# Editing a minibinder against a Roseobacteraceae acyl-CoA thioesterase

The target is an acyl-CoA thioesterase from Roseobacteraceae, or possibly one domain of it. Enzymes of this class hydrolyze acyl-CoA thioesters.

Target sequence: MDDVFQHTIKVLFQHCDPAGIVFYPRYFEMVNQTVEEWHEVGLGHSFAQMHLERGHGVPTVSIGAEFSAPSKMGDVLTWRLHVTKLGRTSAHLHVEAHCAEELRMTATPVLVSVDMSTGRPVPWPDAMRSRITTFLQSKQL

The site combines a helix rich in aromatic residues, a beta strand running from V61 to F67, and the surrounding loops. The binder was a 67-residue miniprotein with no reliably predicted position on the target at the outset.

Starting binder: PSFEIDFTGKTPEEAIELLLDVMEEAVEAWHKGGSKMSFRITSDGKSANLLFEIIRLMILIFEMFFN

In silico complex, binder last:
Amino acid sequence: MDDVFQHTIKVLFQHCDPAGIVFYPRYFEMVNQTVEEWHEVGLGHSFAQMHLERGHGVPTVSIGAEFSAPSKMGDVLTWRLHVTKLGRTSAHLHVEAHCAEELRMTATPVLVSVDMSTGRPVPWPDAMRSRITTFLQSKQL
Amino acid sequence: PSFEIDFTGKTPEEAIELLLDVMEEAVEAWHKGGSKMSFRITSDGKSANLLFEIIRLMILIFEMFFN
């Protein structure tokens, strides 16, 4: 059962310090990209459609991050994302990056569904909530 | 090292000061060859782009020190 969204990001020159090692903050950009791709490919709603057509935003309001091992220019990072908790207006995510099956980074973002015109939390639209649920791992343990 | 950065209820000026303190420690750890660092970054959600802007500032600060 595939309740995990997956894609790859190749480490490019732009991600690295002069020694060719990924700057820790660049991983946050890759996490954001993974979340955006998950919405578009996994949920069927691109950020462009959400922002331009519906005034719907999903800002990250909290993120935990652990950096386990360095990555370098040319590495292909496999990013995996699943949902650990889905609230009325929030979603808790677990995101990992591996290179050749070695863990490089773990992130735990918390997203809030917001109406961009008011800046206030709103419930996930029903269709989107149903799709988010397909990525929910019971979880726990 | 482990860093907790909570921007809830902080003014932009206070948030910048907190971030600079944390980044100074993170840059030192990076220069000593540290590969294992953890962060928890939280905001109250009042600014939809606050967490994003903070991440971009972290990148800029890191680039300034990583020369």

All structures and changes in binding described here were computed, and none was checked by experiment. Each variant was built on the best design so far and compared with it. Edits always refer to binder residues.

## V27->E/H31->Y/R40->E

When introduced into the starting binder, V27->E/H31->Y/R40->E improved predicted binding. The binder now had a credible placement, with Y31 in its first helix lying against the target's D17 and hydrogen bonding to it. Binder E27 grazed target F23 and Y24, while E40, on the second strand, grazed target I63 and G64. Tyrosine's hydroxyl suits an aspartate partner, although the credit cannot be divided among the edits. All three were carried forward.

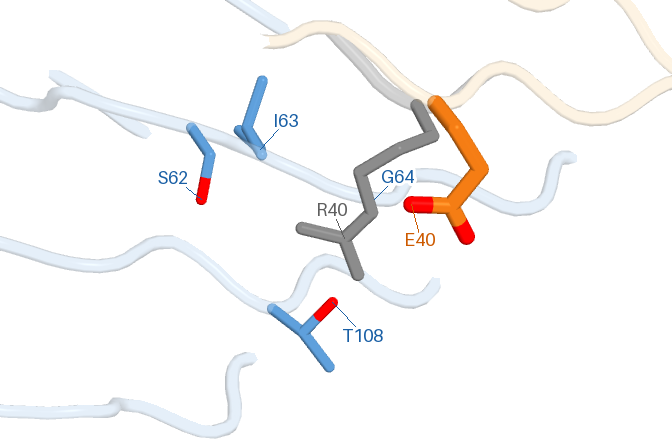
R40->E near target S62, I63, G64 and T108, with the old side chain gray, the new one orange and target residues blue. These views use one predicted model apiece and draw its polar contacts as dashes; the text follows the consensus of the predictions, so the two can differ.

## W30->F/F39->L

The W30->F/F39->L variant showed poorer predicted binding and no longer had a dependable placement. Binder W30 had rested against target Y24, Y27 and F67, and binder F39 against Y24 and F67. Both edits shrank side chains facing the same aromatic patch, which may have left it underfilled. They were dropped.

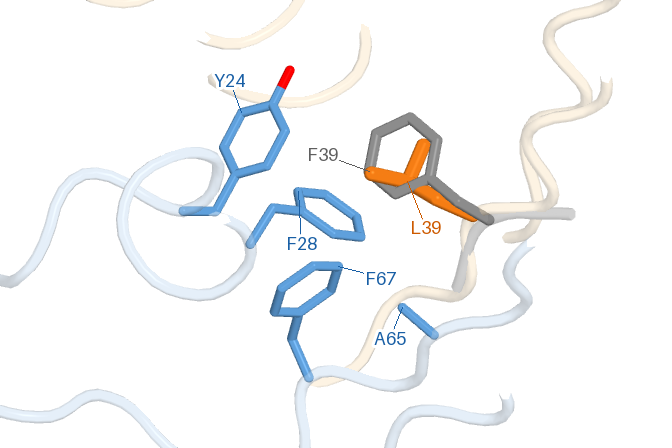
F39->L with target Y24, F28, A65 and F67.

## S35->G/F62->H

For S35->G/F62->H, the computed verdict was beneficial. In the binder's loop, S35 had leaned on target P70, whereas G35 only skimmed F67, S68 and A69. In the second helix, H62 kept the old phenylalanine's contact with target F23 but left D17.

Elsewhere, binder W30 gained contact with target I21 and a hydrogen bond to the V22 backbone, and binder E27 bonded to target Y24, although binder F39 lost contact with that ring. Glycine's flexibility may have let the neighboring helix settle. Both edits stayed.

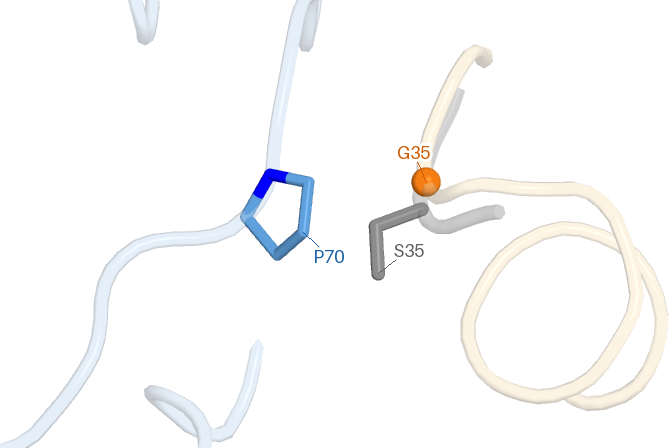
S35->G beside target P70.

## V22->M/F39->V

Per the model, V22->M/F39->V probably impaired recognition of the target severely. Binder V39 kept the backbone hydrogen bond to target A65 but lost phenylalanine's contact with F67. Binder M22 only brushed target Y24, from a position that had made no lasting contact. The recently gained hydrogen bonds from binder E27 and W30 also disappeared. Valine suits a strand but was probably too short here, and the pair was discarded.

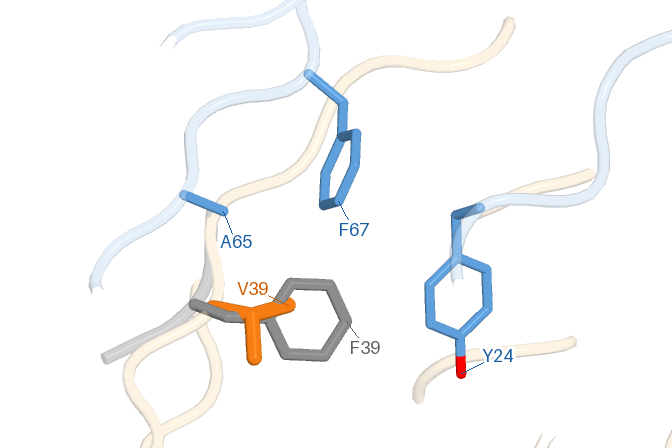
F39->V with target Y24, A65 and F67.

## M23->N/F39->V/F66->N

Carrying M23->N/F39->V/F66->N, the binder was predicted to bind less well than the best design so far. Its N23 merely grazed target Y24, as methionine had, and its previously unengaged position 66 now grazed target P18. Binder V39 again fell short of target F67, and the same E27 and W30 hydrogen bonds were lost. The repeated pattern cast suspicion on the valine. None of these edits was kept.

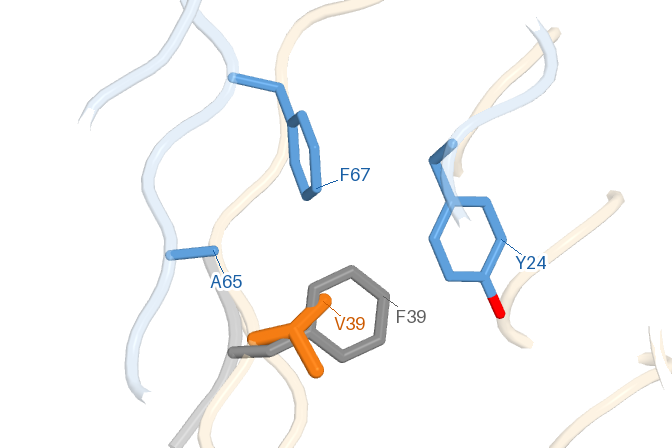
F39->V shown against target Y24, A65 and F67.

## G34->D/K36->R

Swapping in G34->D/K36->R left the binder with stronger predicted binding. Both positions lie in the loop leading into its second strand. Binder R36 settled against target S68, where lysine had only skimmed F67 and S68, and binder D34 lightly touched target S68 and P70, much as glycine had touched P70. Arginine's broad end group may have offered more surface, but these small changes explain little. Both edits were retained.

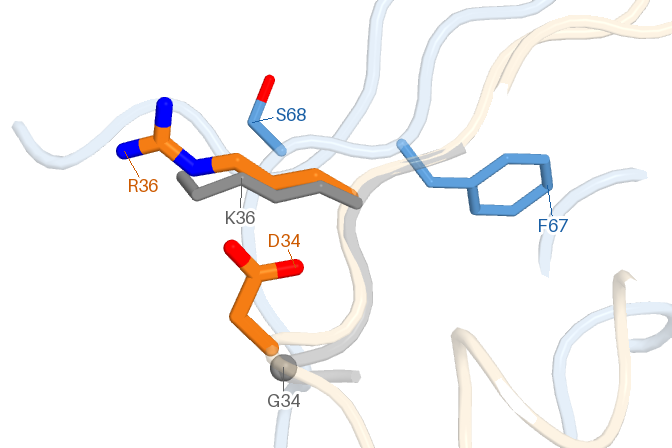
K36->R and G34->D near target F67 and S68.

## F39->M/E40->Q/I59->F

Introducing F39->M/E40->Q/I59->F impaired predicted binding. Binder M39 reached target Y24 and F28 as well as F67, and Q40 hydrogen bonded to the target's I63 backbone, which glutamate had only grazed. Binder F59 extended isoleucine's contact with target F23 to P25, R26 and E29.

However, binder W30 lost its hydrogen bond to target V22 and its contact with P70. Broader contact at the edited positions may have come at the cost of seating that tryptophan. The edits were set aside.

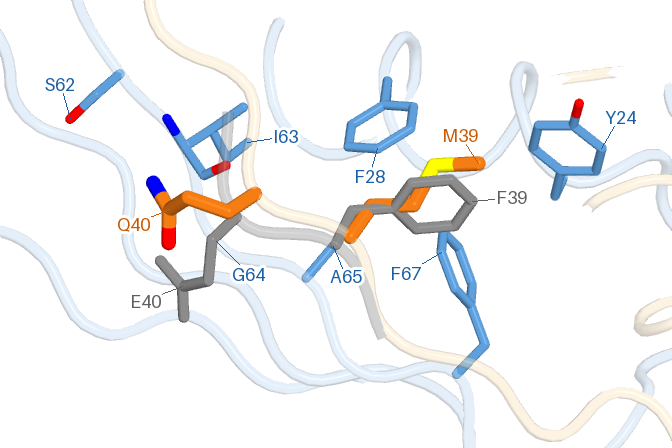
F39->M and E40->Q with target Y24, F28, F67 and the stretch from S62 to A65.

## I41->M/I55->M

The I41->M/I55->M variant showed weaker binding in the prediction. On the binder's strand, M41 kept its backbone bond and packing with target I63 and added F28. On the second helix, M55 traded target F28 for P25 while staying against E29. Binder W30 and Y31 lost target I21 and A19, respectively. Flexible methionines may have fitted less snugly than the branched isoleucines, which stayed in the design.

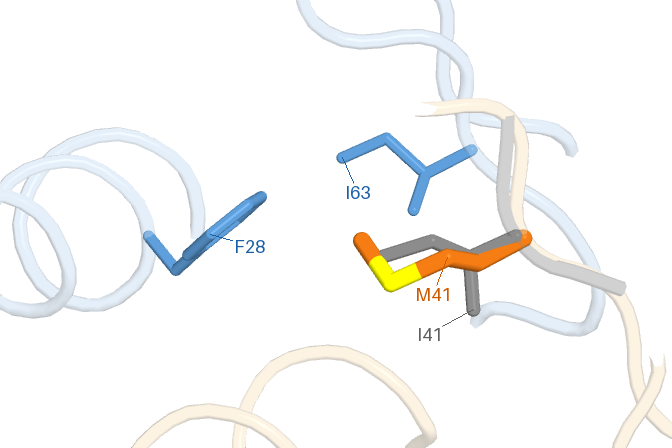
I41->M with target F28 and I63.

## Y31->L/M58->L/H62->L

The computed verdict on Y31->L/M58->L/H62->L was strongly detrimental, and the binder had no reliable placement. Its Y31 had bonded to target D17 and lain against A19 and I21, its M58 had covered target Y24, P25 and F28, and its H62 had met target F23. Leucine cannot replace tyrosine's hydrogen bond and offers no flat ring, though any of the edits could have contributed. All were rejected.

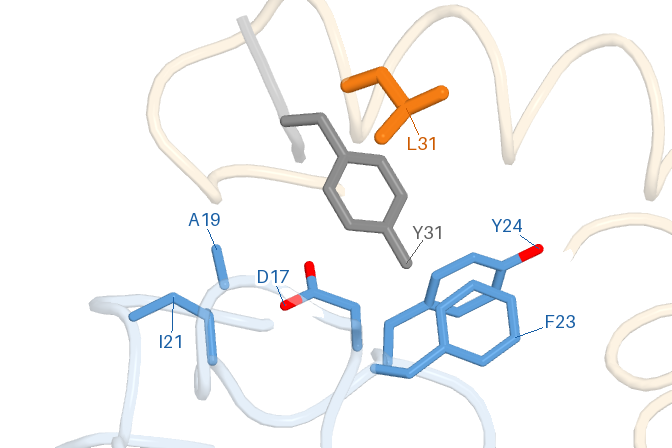
Y31->L with target D17, A19, I21, F23 and Y24.

## Y31->F/F39->K

According to the model, Y31->F/F39->K probably damaged recognition badly, again leaving the binder's position uncertain. Phenylalanine preserved the ring at binder position 31 but removed the hydroxyl suited to target D17. Lysine put a charge where binder F39 had met the nonpolar ring of target F67. Either could account for the loss, and neither was kept.

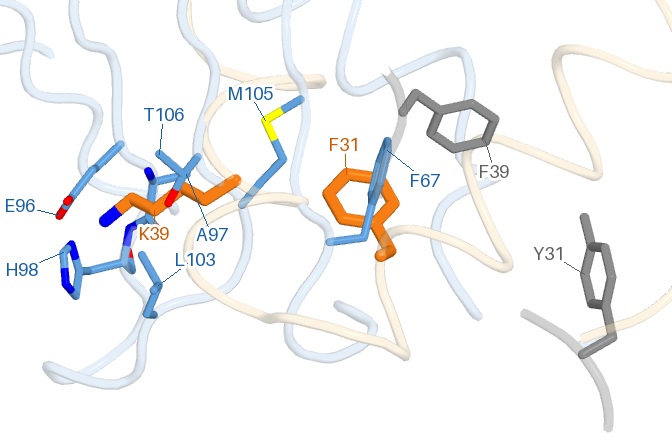
Y31->F/F39->K laid onto the earlier design's pose, with target F67, E96, A97, H98, L103, M105 and T106.

## M23->N/E28->A/M58->F

Carrying M23->N/E28->A/M58->F, the binder improved in predicted binding. Its N23 now lay against target Y24 and hydrogen bonded to it, while its E27 let go of that residue. Binder F58 rested on target F23 and P25, giving up methionine's contacts with Y24 and F28, both of which binder F39 picked up. Position 28 of the binder made no lasting contact before or after.

The aromatic patch seems to have been shared out more favorably. Since M23->N had also appeared in a losing variant, its value may depend on its neighbors. All three edits were carried forward.

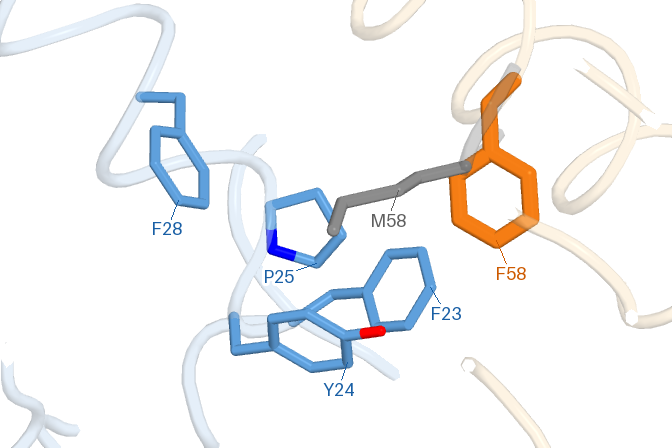
M58->F with target F23, Y24, P25 and F28.

## G45->V/L51->I

Swapping in G45->V/L51->I made the binder a stronger predicted partner for the target. Binder G45, in the loop after the second strand, had only grazed target V61, whereas V45 nestled against V112 and V114. In the second helix, I51 extended leucine's contacts with target S62 and I63 to T60 and V61. Binder W30 also reached target A69, although binder N23 and R36 lost some packing. Added nonpolar coverage at this end of the site plausibly helped, and both edits stayed.

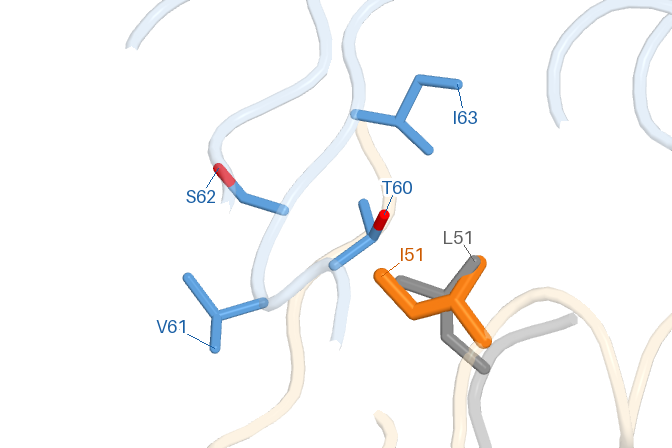
L51->I along target T60, V61, S62 and I63.

## T42->V/F65->K

When introduced into this binder, T42->V/F65->K sharply impaired predicted binding. Binder T42 had sat against target S62, but V42 only skimmed V61 and S62. Binder position 65 had no lasting target contact either way, while W30 lost target A69 and P70. Threonine's hydroxyl may suit the polar serine better than a methyl does, though losing F65 could also have disturbed the binder's fold. The pair was dropped.

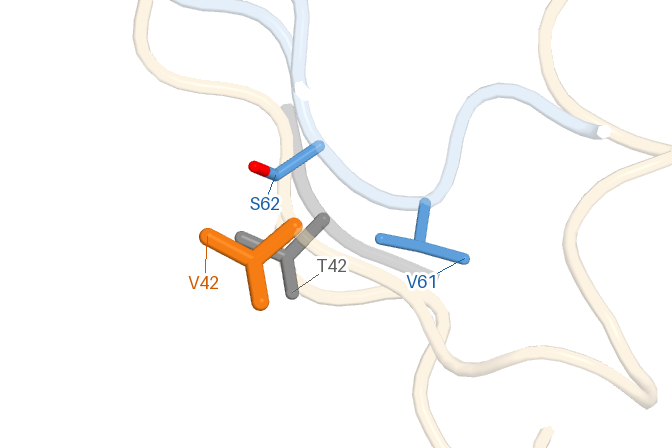
T42->V near target V61 and S62.

## S2->G/F39->V/T42->V

The S2->G/F39->V/T42->V variant showed much poorer predicted binding. Position 2, in the binder's first strand, stayed clear of the target. Binder V39 retained target F28, F67 and the A65 backbone bond but lost Y24. This time binder V42 stayed against target S62, so losing that contact cannot be a general explanation for variants carrying it. Binder V45 and I51 lost target V114 and T60, respectively, suggesting a shift along the interface. Nothing was kept.

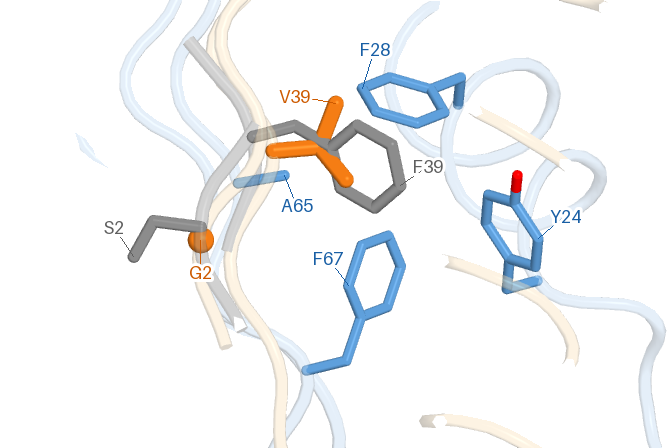
F39->V and S2->G, with target Y24, F28, A65 and F67.

## P1->E/F39->V

For P1->E/F39->V, the computed verdict was heavily detrimental, with no trustworthy placement remaining. The binder's terminal P1 had made no lasting target contact, whereas its F39 had bridged target Y24, F28 and F67. Removing that ring was the likelier cause, although an effect of the new terminal charge could not be excluded. Both edits were discarded.

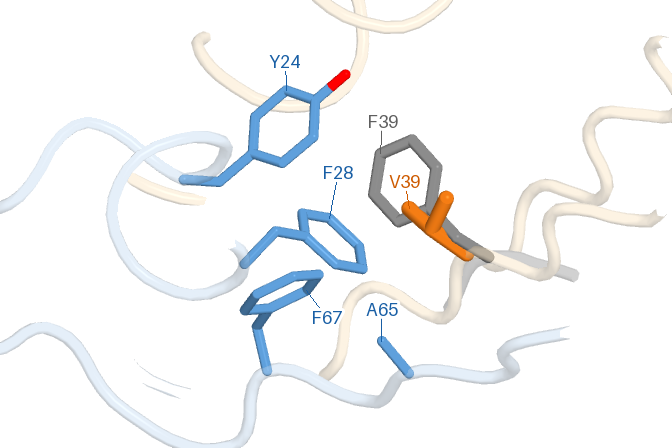
F39->V beside target Y24, F28, A65 and F67.

## T42->V/S47->N/F66->N

Per the model, T42->V/S47->N/F66->N probably weakened recognition greatly. Binder V42 loosened threonine's contact with target S62, loop position 47 remained unengaged, and N66 gained contact with target P18. Binder W30 lost target A69 and P70, and binder V45 lost target V114. This again implicated T42->V without isolating it, and the edits were rejected.

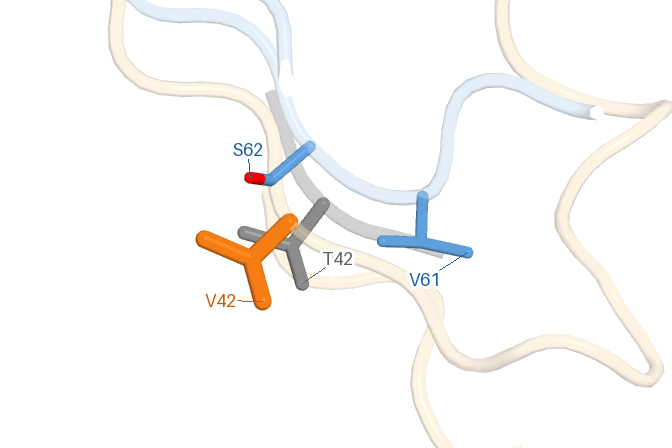
T42->V with target V61 and S62.

## F39->V/S43->A

Carrying F39->V/S43->A, the binder was impaired in predicted binding. Its A43 preserved serine's backbone hydrogen bond to target V61, and its V39 preserved the one to A65 but lost Y24. Binder A48 gained target P59 and V61, while W30 lost A69 and P70 and V45 lost V114. Intact strand pairing apparently could not make up for the altered side-chain fit. Neither edit was adopted.

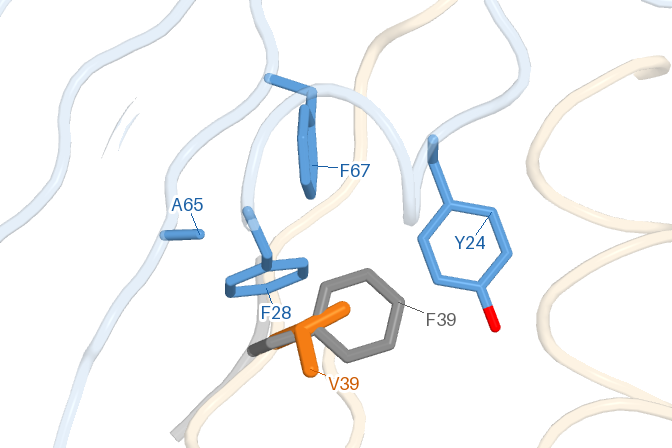
F39->V near target Y24, F28, A65 and F67.

## The best design and what the target favors

The best design overall was the one completed by G45->V/L51->I. It also carried M23->N/V27->E/E28->A/H31->Y/G34->D/S35->G/K36->R/R40->E/M58->F/F62->H. Its predicted binding was far better than that of the starting binder, and its interface was modeled with confidence.

Final binder: PSFEIDFTGKTPEEAIELLLDVNEEAEAAWYKGDGRMSFEITSDVKSANLIFEIIRLFILIHEMFFN

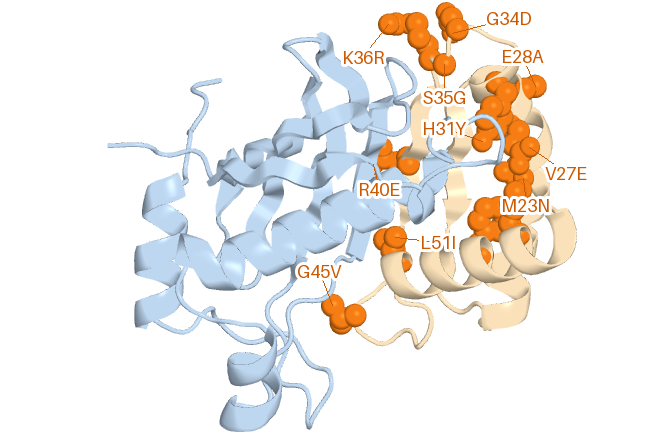
The whole final complex, with the target pale blue, the binder pale orange and side chains that differ from the start as orange spheres.

The predictions favor a binder strand paired with the target's strand, with backbone hydrogen bonds from binder M37, F39, I41 and S43 to target F67, A65, I63 and V61, respectively. Beside it, they favor large aromatics: W30 against target Y24, Y27 and F67, and F39 against Y24, F28 and F67. Polar partners suit the rim, with binder Y31 bonding to target D17 and binder N23 to target Y24.

On the second helix, the favored design uses nonpolar I51, F52 and I55 to cover the target's strand and F28, with F58, I59 and H62 over the region of target F23 and P25. Binder V45 covers target V112 and V114. Binder R56 and E63 form salt bridges with target E29 and R26, while binder K46 sits near the like-charged target R120, but none of those three binder positions was varied.

The predictions argue most consistently against replacing binder F39, since every variant with leucine, valine, methionine or lysine there fared worse. They also disfavor variants that shrink W30, remove Y31's hydroxyl, put valine at 42, or trade the isoleucines at 41 and 55 for methionines. Because edits always came in groups, these preferences are inferences. Overall, the predictions favor keeping the aromatic anchors seated and extending contact around them.